A lone cysteine sits on one of the strands that form the binding site of the target, a TOBE domain-containing protein from a Verrucomicrobiota bacterium. The binder is a 70-residue minibinder. Every verdict on binding here comes from a prediction, as does every structure, and nothing is measured.

Target sequence: MEVGEATVIGASGHPEGNHELKLMASCPSDCERANVHVAGRCFAVDLERGGRGMVSRAFAVTMPHDPQLAPGAKVPVEFFYPGEQAGVH

Starting binder: SAEPAEAHRFQSEDDVRELARLVRARLGEATFRRLRERGRRRARRQGRAGRTSIAALLAEPLVNEIEREQ

A model of the two together, with the target as the first chain:
Amino acid sequence: MEVGEATVIGASGHPEGNHELKLMASCPSDCERANVHVAGRCFAVDLERGGRGMVSRAFAVTMPHDPQLAPGAKVPVEFFYPGEQAGVH
Amino acid sequence: SAEPAEAHRFQSEDDVRELARLVRARLGEATFRRLRERGRRRARRQGRAGRTSIAALLAEPLVNEIEREQ
Repeated sequence: MEVGEATVIGASGHPEGNHELKLMASCPSDCERANVHVAGRCFAVDLERGGRGMVSRAFAVTMPHDPQLAPGAKVPVEFFYPGEQAGVH
Repeated sequence: SAEPAEAHRFQSEDDVRELARLVRARLGEATFRRLRERGRRRARRQGRAGRTSIAALLAEPLVNEIEREQ
């Protein structure tokens, strides 16, 4: 398991509903899953295959608009290698 | 129930289009065209996996610019 951060790139969505919060993180290319912690909630994402060494990954979470999650904001991420169980130490 | 919410990889053309809009707005049309061309070459070499790489290719310079502004 690797611990890191994702950076908010932007958000879009219906003004009255949820927004899609766009994120990017760098992680080892052989990590297969991540848990992103945003506003006290955990979001799970399967990571795309490909690359060598450290790679950039872009992904999104759907959540209510939060003005503190503007572009540049950082959120914690846990990256998991194959065979690791998310949420277990 | 207390199930974790799902995050989504950028997989659709709508996802790429939205990132492209942000790149044009923050970095300009010339930079966008260079990144788009690089992404098209990568997609031709990698097939379907290349679309996911295009999203990361667009997102990376956005993060760099955002961090520089802070």

The binder's N-terminal loop forms backbone hydrogen bonds with target Cys42, Ala44 and Ala60, while its third helix lies across target Thr7, Ile9, Met24 and Ser56. Each mutant is made from, and compared with, the best design so far, called the parent sequence.

The first mutant has proline in place of loop residue Ala2 and alanine in place of Pro61 in helix 3. Neither original residue keeps in contact with the target. Given these replacements, the model expects greatly improved binding, and this becomes the parent sequence. The new residues also stay off the target, and binder Arg9 and Thr52 lose touch with target Glu48, so contacts do not explain the gain. Removing a proline may steady the helix, or adding one may stiffen the loop.

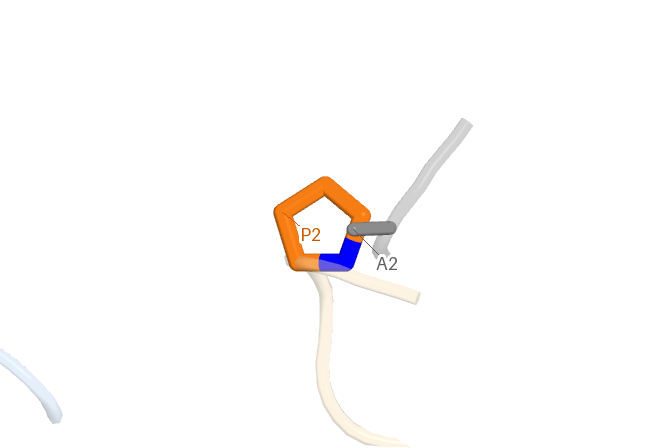
Proline in place of Ala2, with the old side chain gray and the new one orange; target residues, blue in close-ups, are too distant to appear here. Each close-up shows one of several predicted models, with close polar atoms joined by dashes; the description keeps to bonds found in a majority of the models.

Next come isoleucine in place of Ala5 and glutamate in place of Phe10. Ala5 pairs its backbone with target Cys42 and Ala44, while Phe10 rests against target Lys22, Ala58, Phe59 and Ala60. Placed in the parent sequence, the pair shifts predicted binding very unfavorably. No reliable pose emerges. A charge on that largely nonpolar patch is a plausible cause, though the isoleucine may contribute.

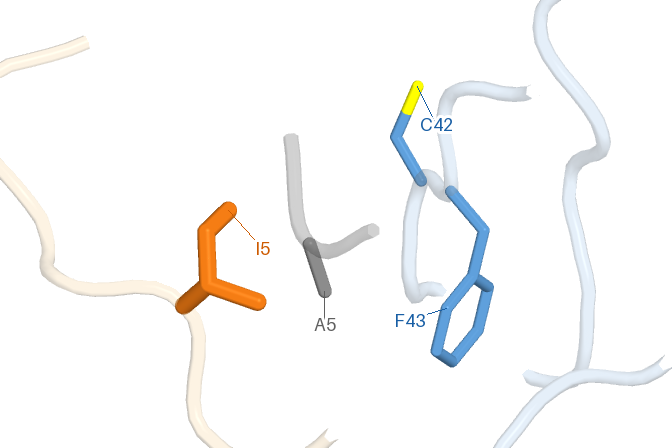
Isoleucine in place of Ala5, overlaid on the parent pose beside target Cys42 and Phe43.

In helix 3, phenylalanine goes in place of Ala59, which touches target Met24, and tyrosine in place of Glu67, which forms a salt bridge with target Lys74. The double replacement severely compromises predicted affinity. The model cannot place this binder with confidence. Crowding near the methionine and loss of the charge pair are both possible reasons.

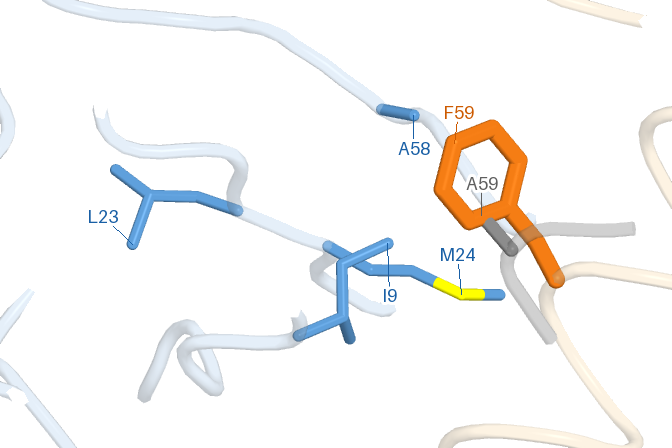
Phenylalanine in place of Ala59, near target Ile9, Leu23, Met24 and Ala58.

Another mutant combines asparagine in place of Phe10 with tyrosine in place of Glu67, changing the residues that meet target Phe59 and Lys74, respectively. Basically, this pushes modelled binding far downward. The pose is uncertain. A small polar amide probably covers the nonpolar patch poorly, but its effect cannot be separated from the tyrosine's.

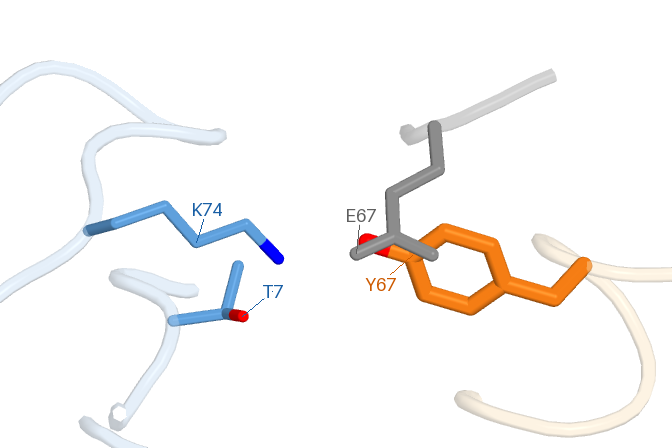
Tyrosine in place of Glu67, overlaid on the parent pose beside target Thr7 and Lys74.

The loop now takes glutamate in place of Ala5 and isoleucine in place of His8. Ala5 holds target Cys42, Phe43 and Ala44; His8 hydrogen-bonds to target Glu20 and the backbone of target Ala60. Given both, the model expects diminished binding. Glu5 merely touches target Cys42, while Ile8 bonds to the backbone of target Ala44 and settles among target Phe43, Val45 and Val61. This resembles binder Ala7's former role, suggesting that the loop slips by a residue.

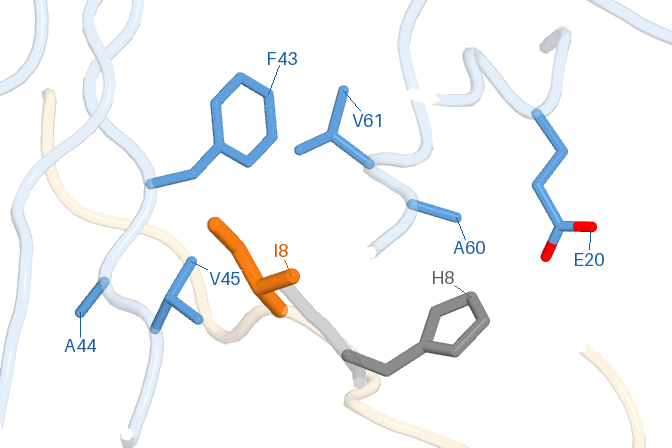
Isoleucine in place of His8, with target Glu20, Phe43, Ala44, Val45 and Val61.

Leucine in place of His8 alters only the partner of target Glu20 and Ala60. In the parent sequence, it moves computed binding in a sharply unfavorable direction. The pose shifts: Leu8 occupies Phe10's patch on target Lys22, Ala58, Phe59 and Ala60. Binder Glu3 gains a salt bridge with target Arg41, but backbone bonds from binder Ala5 to target Cys42 and from binder Ala7 to target Ala44 disappear. A hydrophobic residue at position 8 seems to pull the loop out of register.

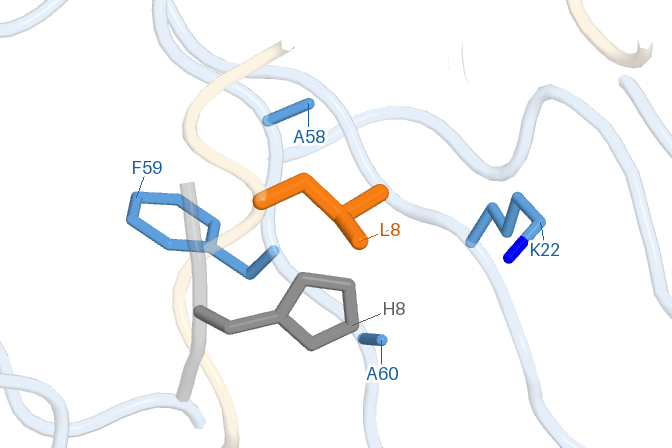
Leucine in place of His8, with the old binder overlaid on the new pose near target Lys22, Ala58, Phe59 and Ala60.

Valine in place of Ile66 shortens a helix 3 side chain that leans on target Pro71. The replacement compromises predicted affinity. Val66 still reaches that proline and also meets target Gly72, so no lost partner explains the drop. The smaller side chain may simply bury less surface.

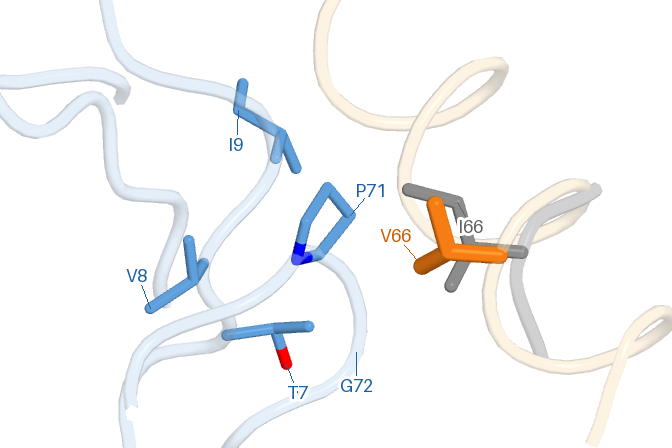
Valine in place of Ile66, near target Ile9, Pro71 and Gly72.

Valine in place of Ala7 comes with methionine in place of Ala55. Ala7 shares a backbone hydrogen bond with target Ala44 and touches target Val45; Ala55, in helix 3, only grazes target Ala58. In short, the pair pushes expected binding downward. Val7 touches target Ala44 without that bond, and Met55 adds no firm contact. Looser backbone pairing may be responsible, though neither replacement is isolated.

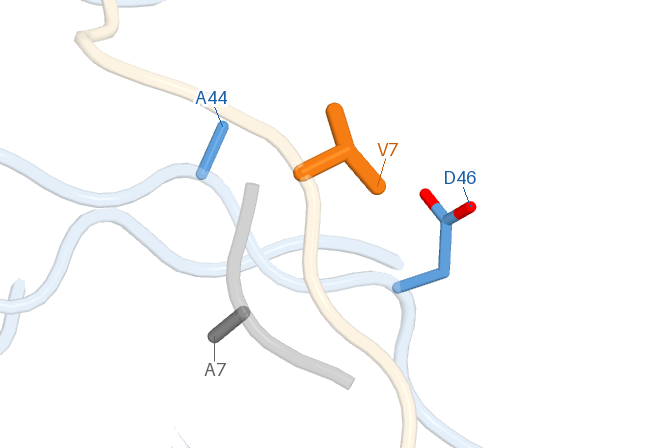
Valine in place of Ala7, with the old binder overlaid on the new pose near target Ala44 and Asp46.

The next mutant puts glutamate in place of Ala7, beside target Ala44 and Val45, and proline in place of Arg26, a helix 1 residue with no lasting target contact. Given these, the model expects greatly diminished binding. It finds no dependable pose. Glutamate may fit the nonpolar surroundings badly, and proline may break the helix.

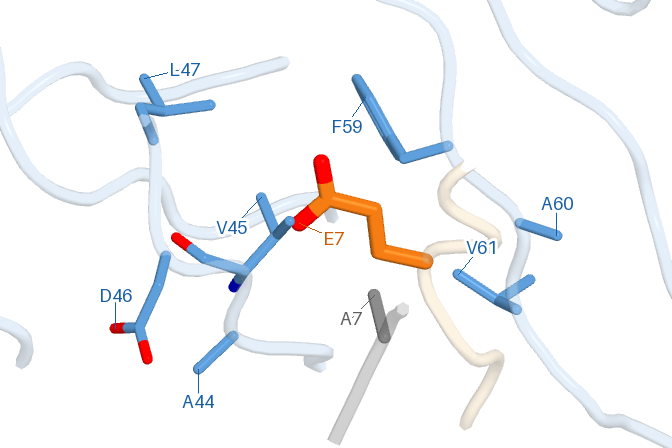
Glutamate in place of Ala7, overlaid on the parent pose near target Ala44, Val45, Asp46 and Phe59.

Proline goes in place of Phe10, whose backbone bonds to target Ala58, and serine in place of Val63, which meets target Thr7 and Met24 from helix 3. Introduced into the parent sequence, they shift modelled binding very unfavorably. The binder's placement is unresolved. Proline has no amide hydrogen for strand pairing and serine offers little nonpolar surface, so both halves of the interface may suffer.

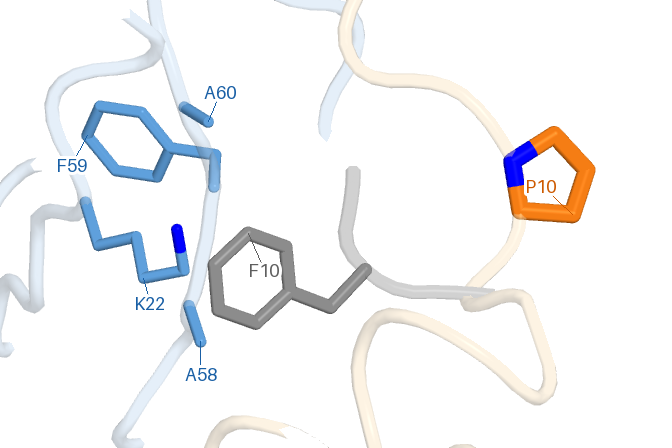
Proline in place of Phe10, overlaid on the parent pose near target Lys22, Ala58, Phe59 and Ala60.

Glutamine in place of Ala7 and glutamate in place of Phe10 change the loop residues lying against target Val45 and Phe59, respectively. These replacements heavily compromise computed affinity. No trustworthy pose results. Both put polar groups on mostly nonpolar surface, and nearby target Lys22 apparently cannot compensate by pairing with the glutamate.

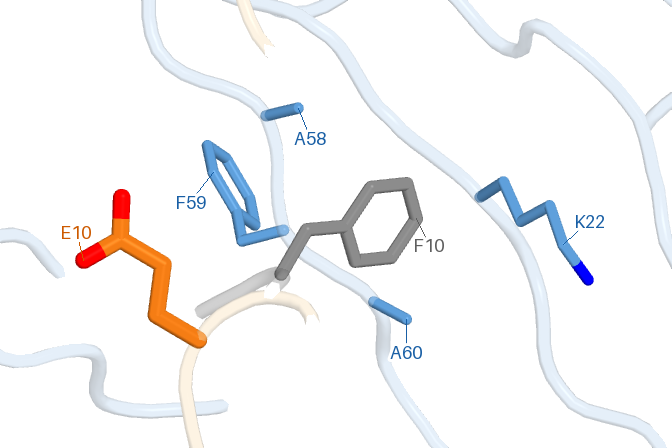
Glutamate in place of Phe10, overlaid on the parent pose near target Lys22, Ala58, Phe59 and Ala60.

The loop next takes arginine in place of both Glu6 and His8. Glu6 brushes target Phe43 and Ala44, and His8 bonds to target Glu20 and Ala60. Basically, the pair pushes predicted binding upward, and the mutant becomes the parent sequence. Arg6 rests on target Ala44 and forms a salt bridge with target Asp46. Arg8 forms another with target Glu20 and keeps the backbone bond to target Ala60. Matching these acidic residues probably helps, although the share of each arginine is unknown.

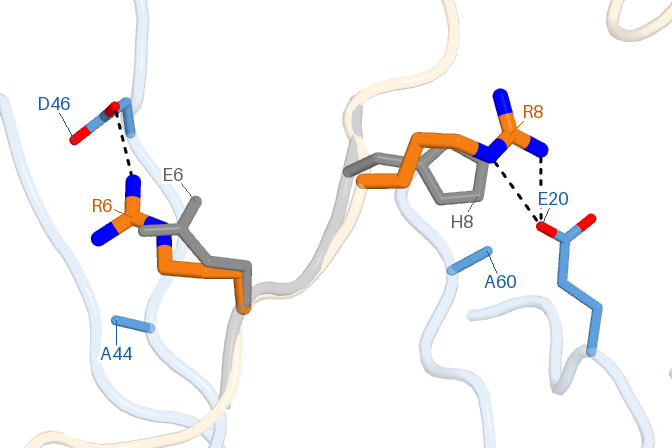
Arginines in place of Glu6 and His8, with target Glu20, Ala44, Asp46 and Ala60.

Leucine in place of Phe10 exchanges the ring lying on target Lys22, Ala58, Phe59 and Ala60 for a branched chain. Given this replacement, the model expects improved binding, and it is carried forward. Leu10 gives up target Ala60 but keeps the other partners and the backbone bond to target Ala58. The patch seems to need nonpolar character rather than a ring, and leucine may fit it more comfortably.

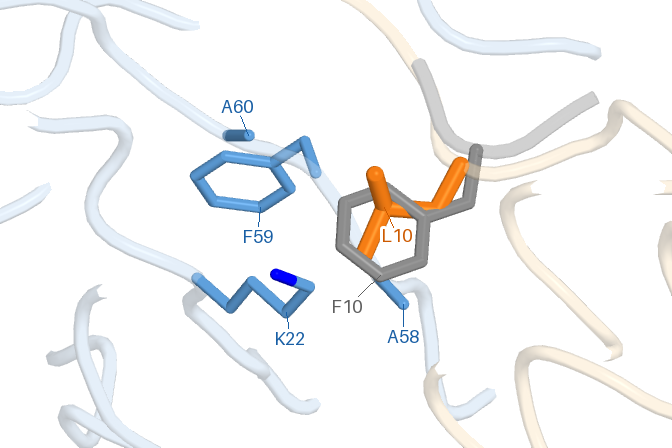
Leucine in place of Phe10, against target Lys22, Ala58, Phe59 and Ala60.

Aspartate in place of Glu60 shortens the helix 3 residue that hydrogen-bonds to target Ser56. Placed in the parent sequence, it leaves predicted binding about where it was, and is not kept. Asp60 makes the same contacts, suggesting that either carboxylate can reach the serine.

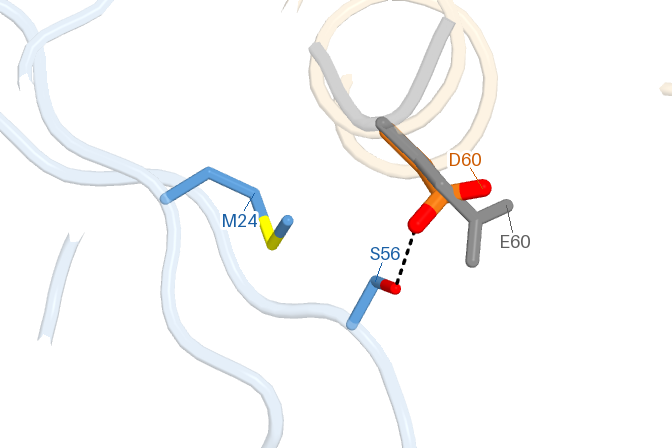
Aspartate in place of Glu60, near target Met24 and Ser56.

Phenylalanine in place of Ala7 enlarges the residue adjoining target Ala44 and Val45. The replacement spares modelled affinity without clearly raising it, so alanine stays. Phe7 contacts target Val45, Asp46 and Phe59, and binder Arg6 gains a backbone bond to target Thr62. However, binder positions 5 and 7 lose their backbone bonds to target Ala44, which may cancel the gains.

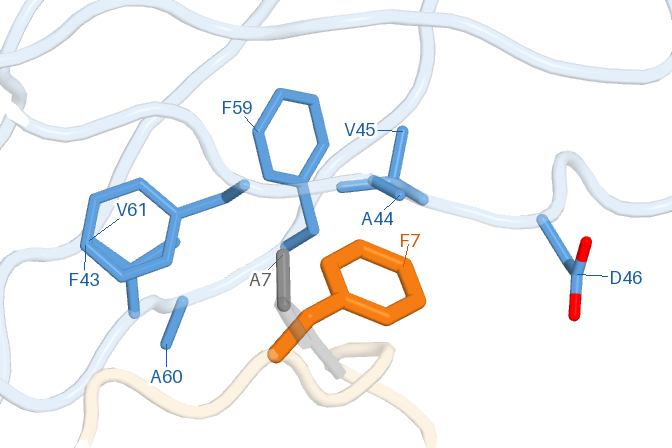
Phenylalanine in place of Ala7, among target Ala44, Val45, Asp46 and Phe59.

Arginine in place of Glu67 reverses the charge paired with target Lys74. Basically, this pushes computed binding nowhere, and the parent sequence stands. Arg67 sits near the like-charged lysine but hydrogen-bonds to target Thr7. Either the new bond compensates or the salt bridge contributes little.

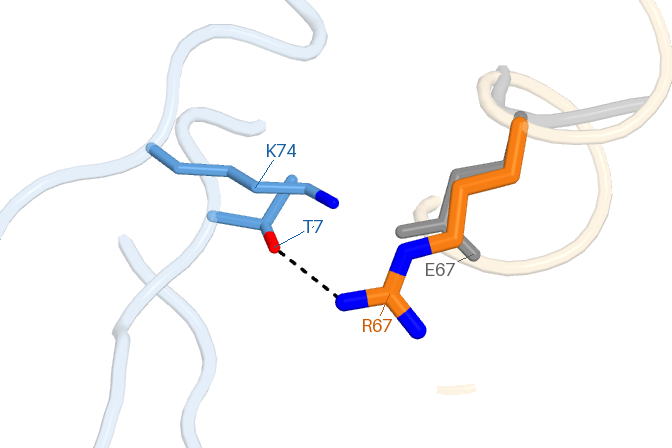
Arginine in place of Glu67, near target Thr7 and Lys74.

Helix 3 then receives leucine in place of Ala56, which skims target Ser56, and phenylalanine in place of Ala59, which sits on target Met24. Given the two, the model expects much diminished binding. Leu56 makes only glancing contact, the new phenylalanine reaches target Ile9, Met24 and Ala58, and binder Val63 loses target Thr7. The added bulk may prop the helix away from the strands.

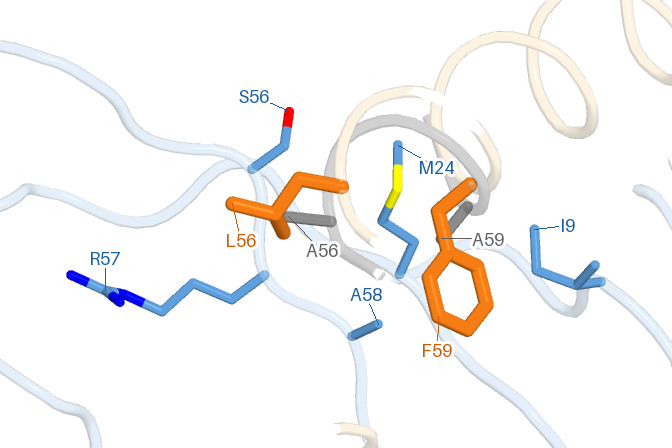
Leucine in place of Ala56 and phenylalanine in place of Ala59, near target Ile9, Met24, Ser56 and Ala58.

Isoleucine in place of Ala7 again changes the neighbor of target Ala44 and Val45. Set into the parent sequence, it leaves expected binding essentially unmoved and is not adopted. Ile7 nestles among target Val36, Phe43, Val45, Phe59 and Val61, and binder Arg6 bonds to the backbone of target Thr62. As with phenylalanine, lost backbone bonds to target Ala44 may offset the extra packing.

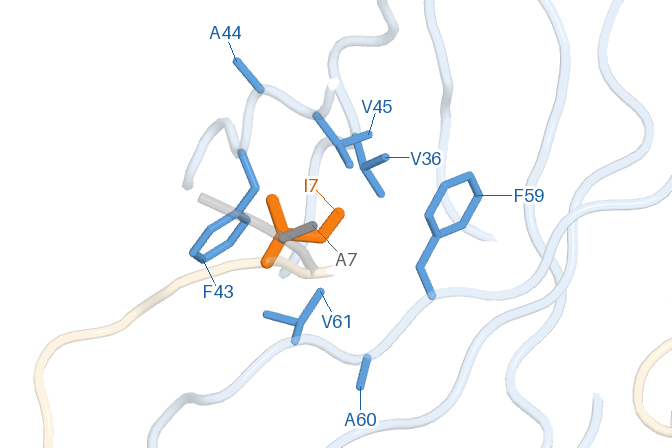
Isoleucine in place of Ala7, among target Val36, Phe43, Val45, Phe59 and Val61.

Phenylalanine in place of Arg9 comes with glutamate in place of Leu19. Arg9 hydrogen-bonds to the backbone of target Asp46, while Leu19, in helix 1, hardly reaches target Lys22. The replacements severely compromise predicted affinity. No convincing pose is found. Losing the arginine's bond may loosen the loop, and a charge at position 19 may disturb the binder's own fold.

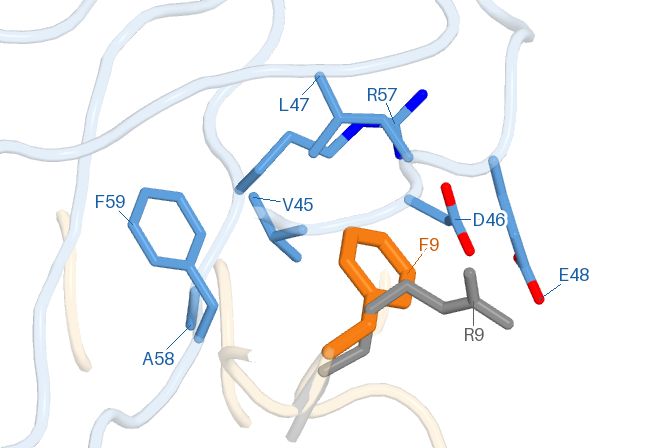
Phenylalanine in place of Arg9, near target Asp46, Leu47, Glu48 and Phe59.

The best design overall carries Pro2, Arg6, Arg8, Leu10 and Ala61. It has a confidently modelled interface and is predicted to bind far better than the starting binder.

Final sequence: SPEPARARRLQSEDDVRELARLVRARLGEATFRRLRERGRRRARRQGRAGRTSIAALLAEALVNEIEREQ

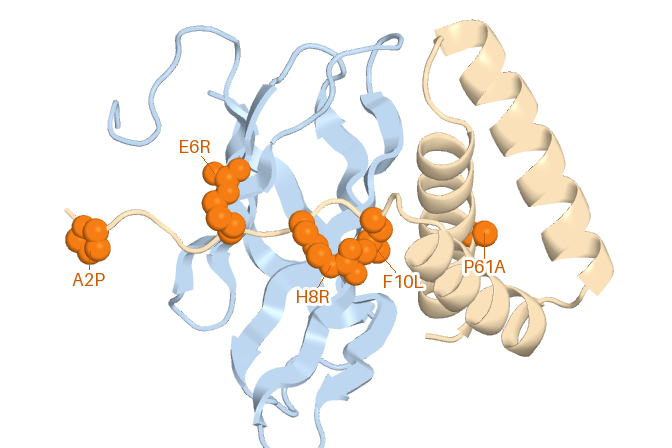
The final complex, with the target pale blue, the binder pale orange and side chains that differ from the start as orange spheres.

The predictions favor a binder whose loop pairs its backbone, at positions 5, 7, 8 and 10, with target Cys42, Ala44, Ala60 and Ala58. Position 10 does best with a nonpolar side chain, leucine ahead of phenylalanine. Arginines at 6 and 8 are favored together, with Arg8 facing target Glu20, whereas hydrophobic residues at 8 accompany a slipped loop. Alanine suffices at 7, where isoleucine and phenylalanine are tolerated without gain. Binder Ala5 and Arg9 are safest retained, and polar residues at 7 or 10 avoided, although that evidence comes from paired replacements.

Along helix 3, the predictions favor small residues at 56 and 59, valine at 63 against target Thr7 and Met24, and isoleucine over valine at 66 against target Pro71; only the last preference is tested alone. Position 60 accepts either acid, and 67 accepts glutamate or arginine. Proline appears best kept out of position 10 and the helices, and the favored background pairs alanine at 61 with proline at 2.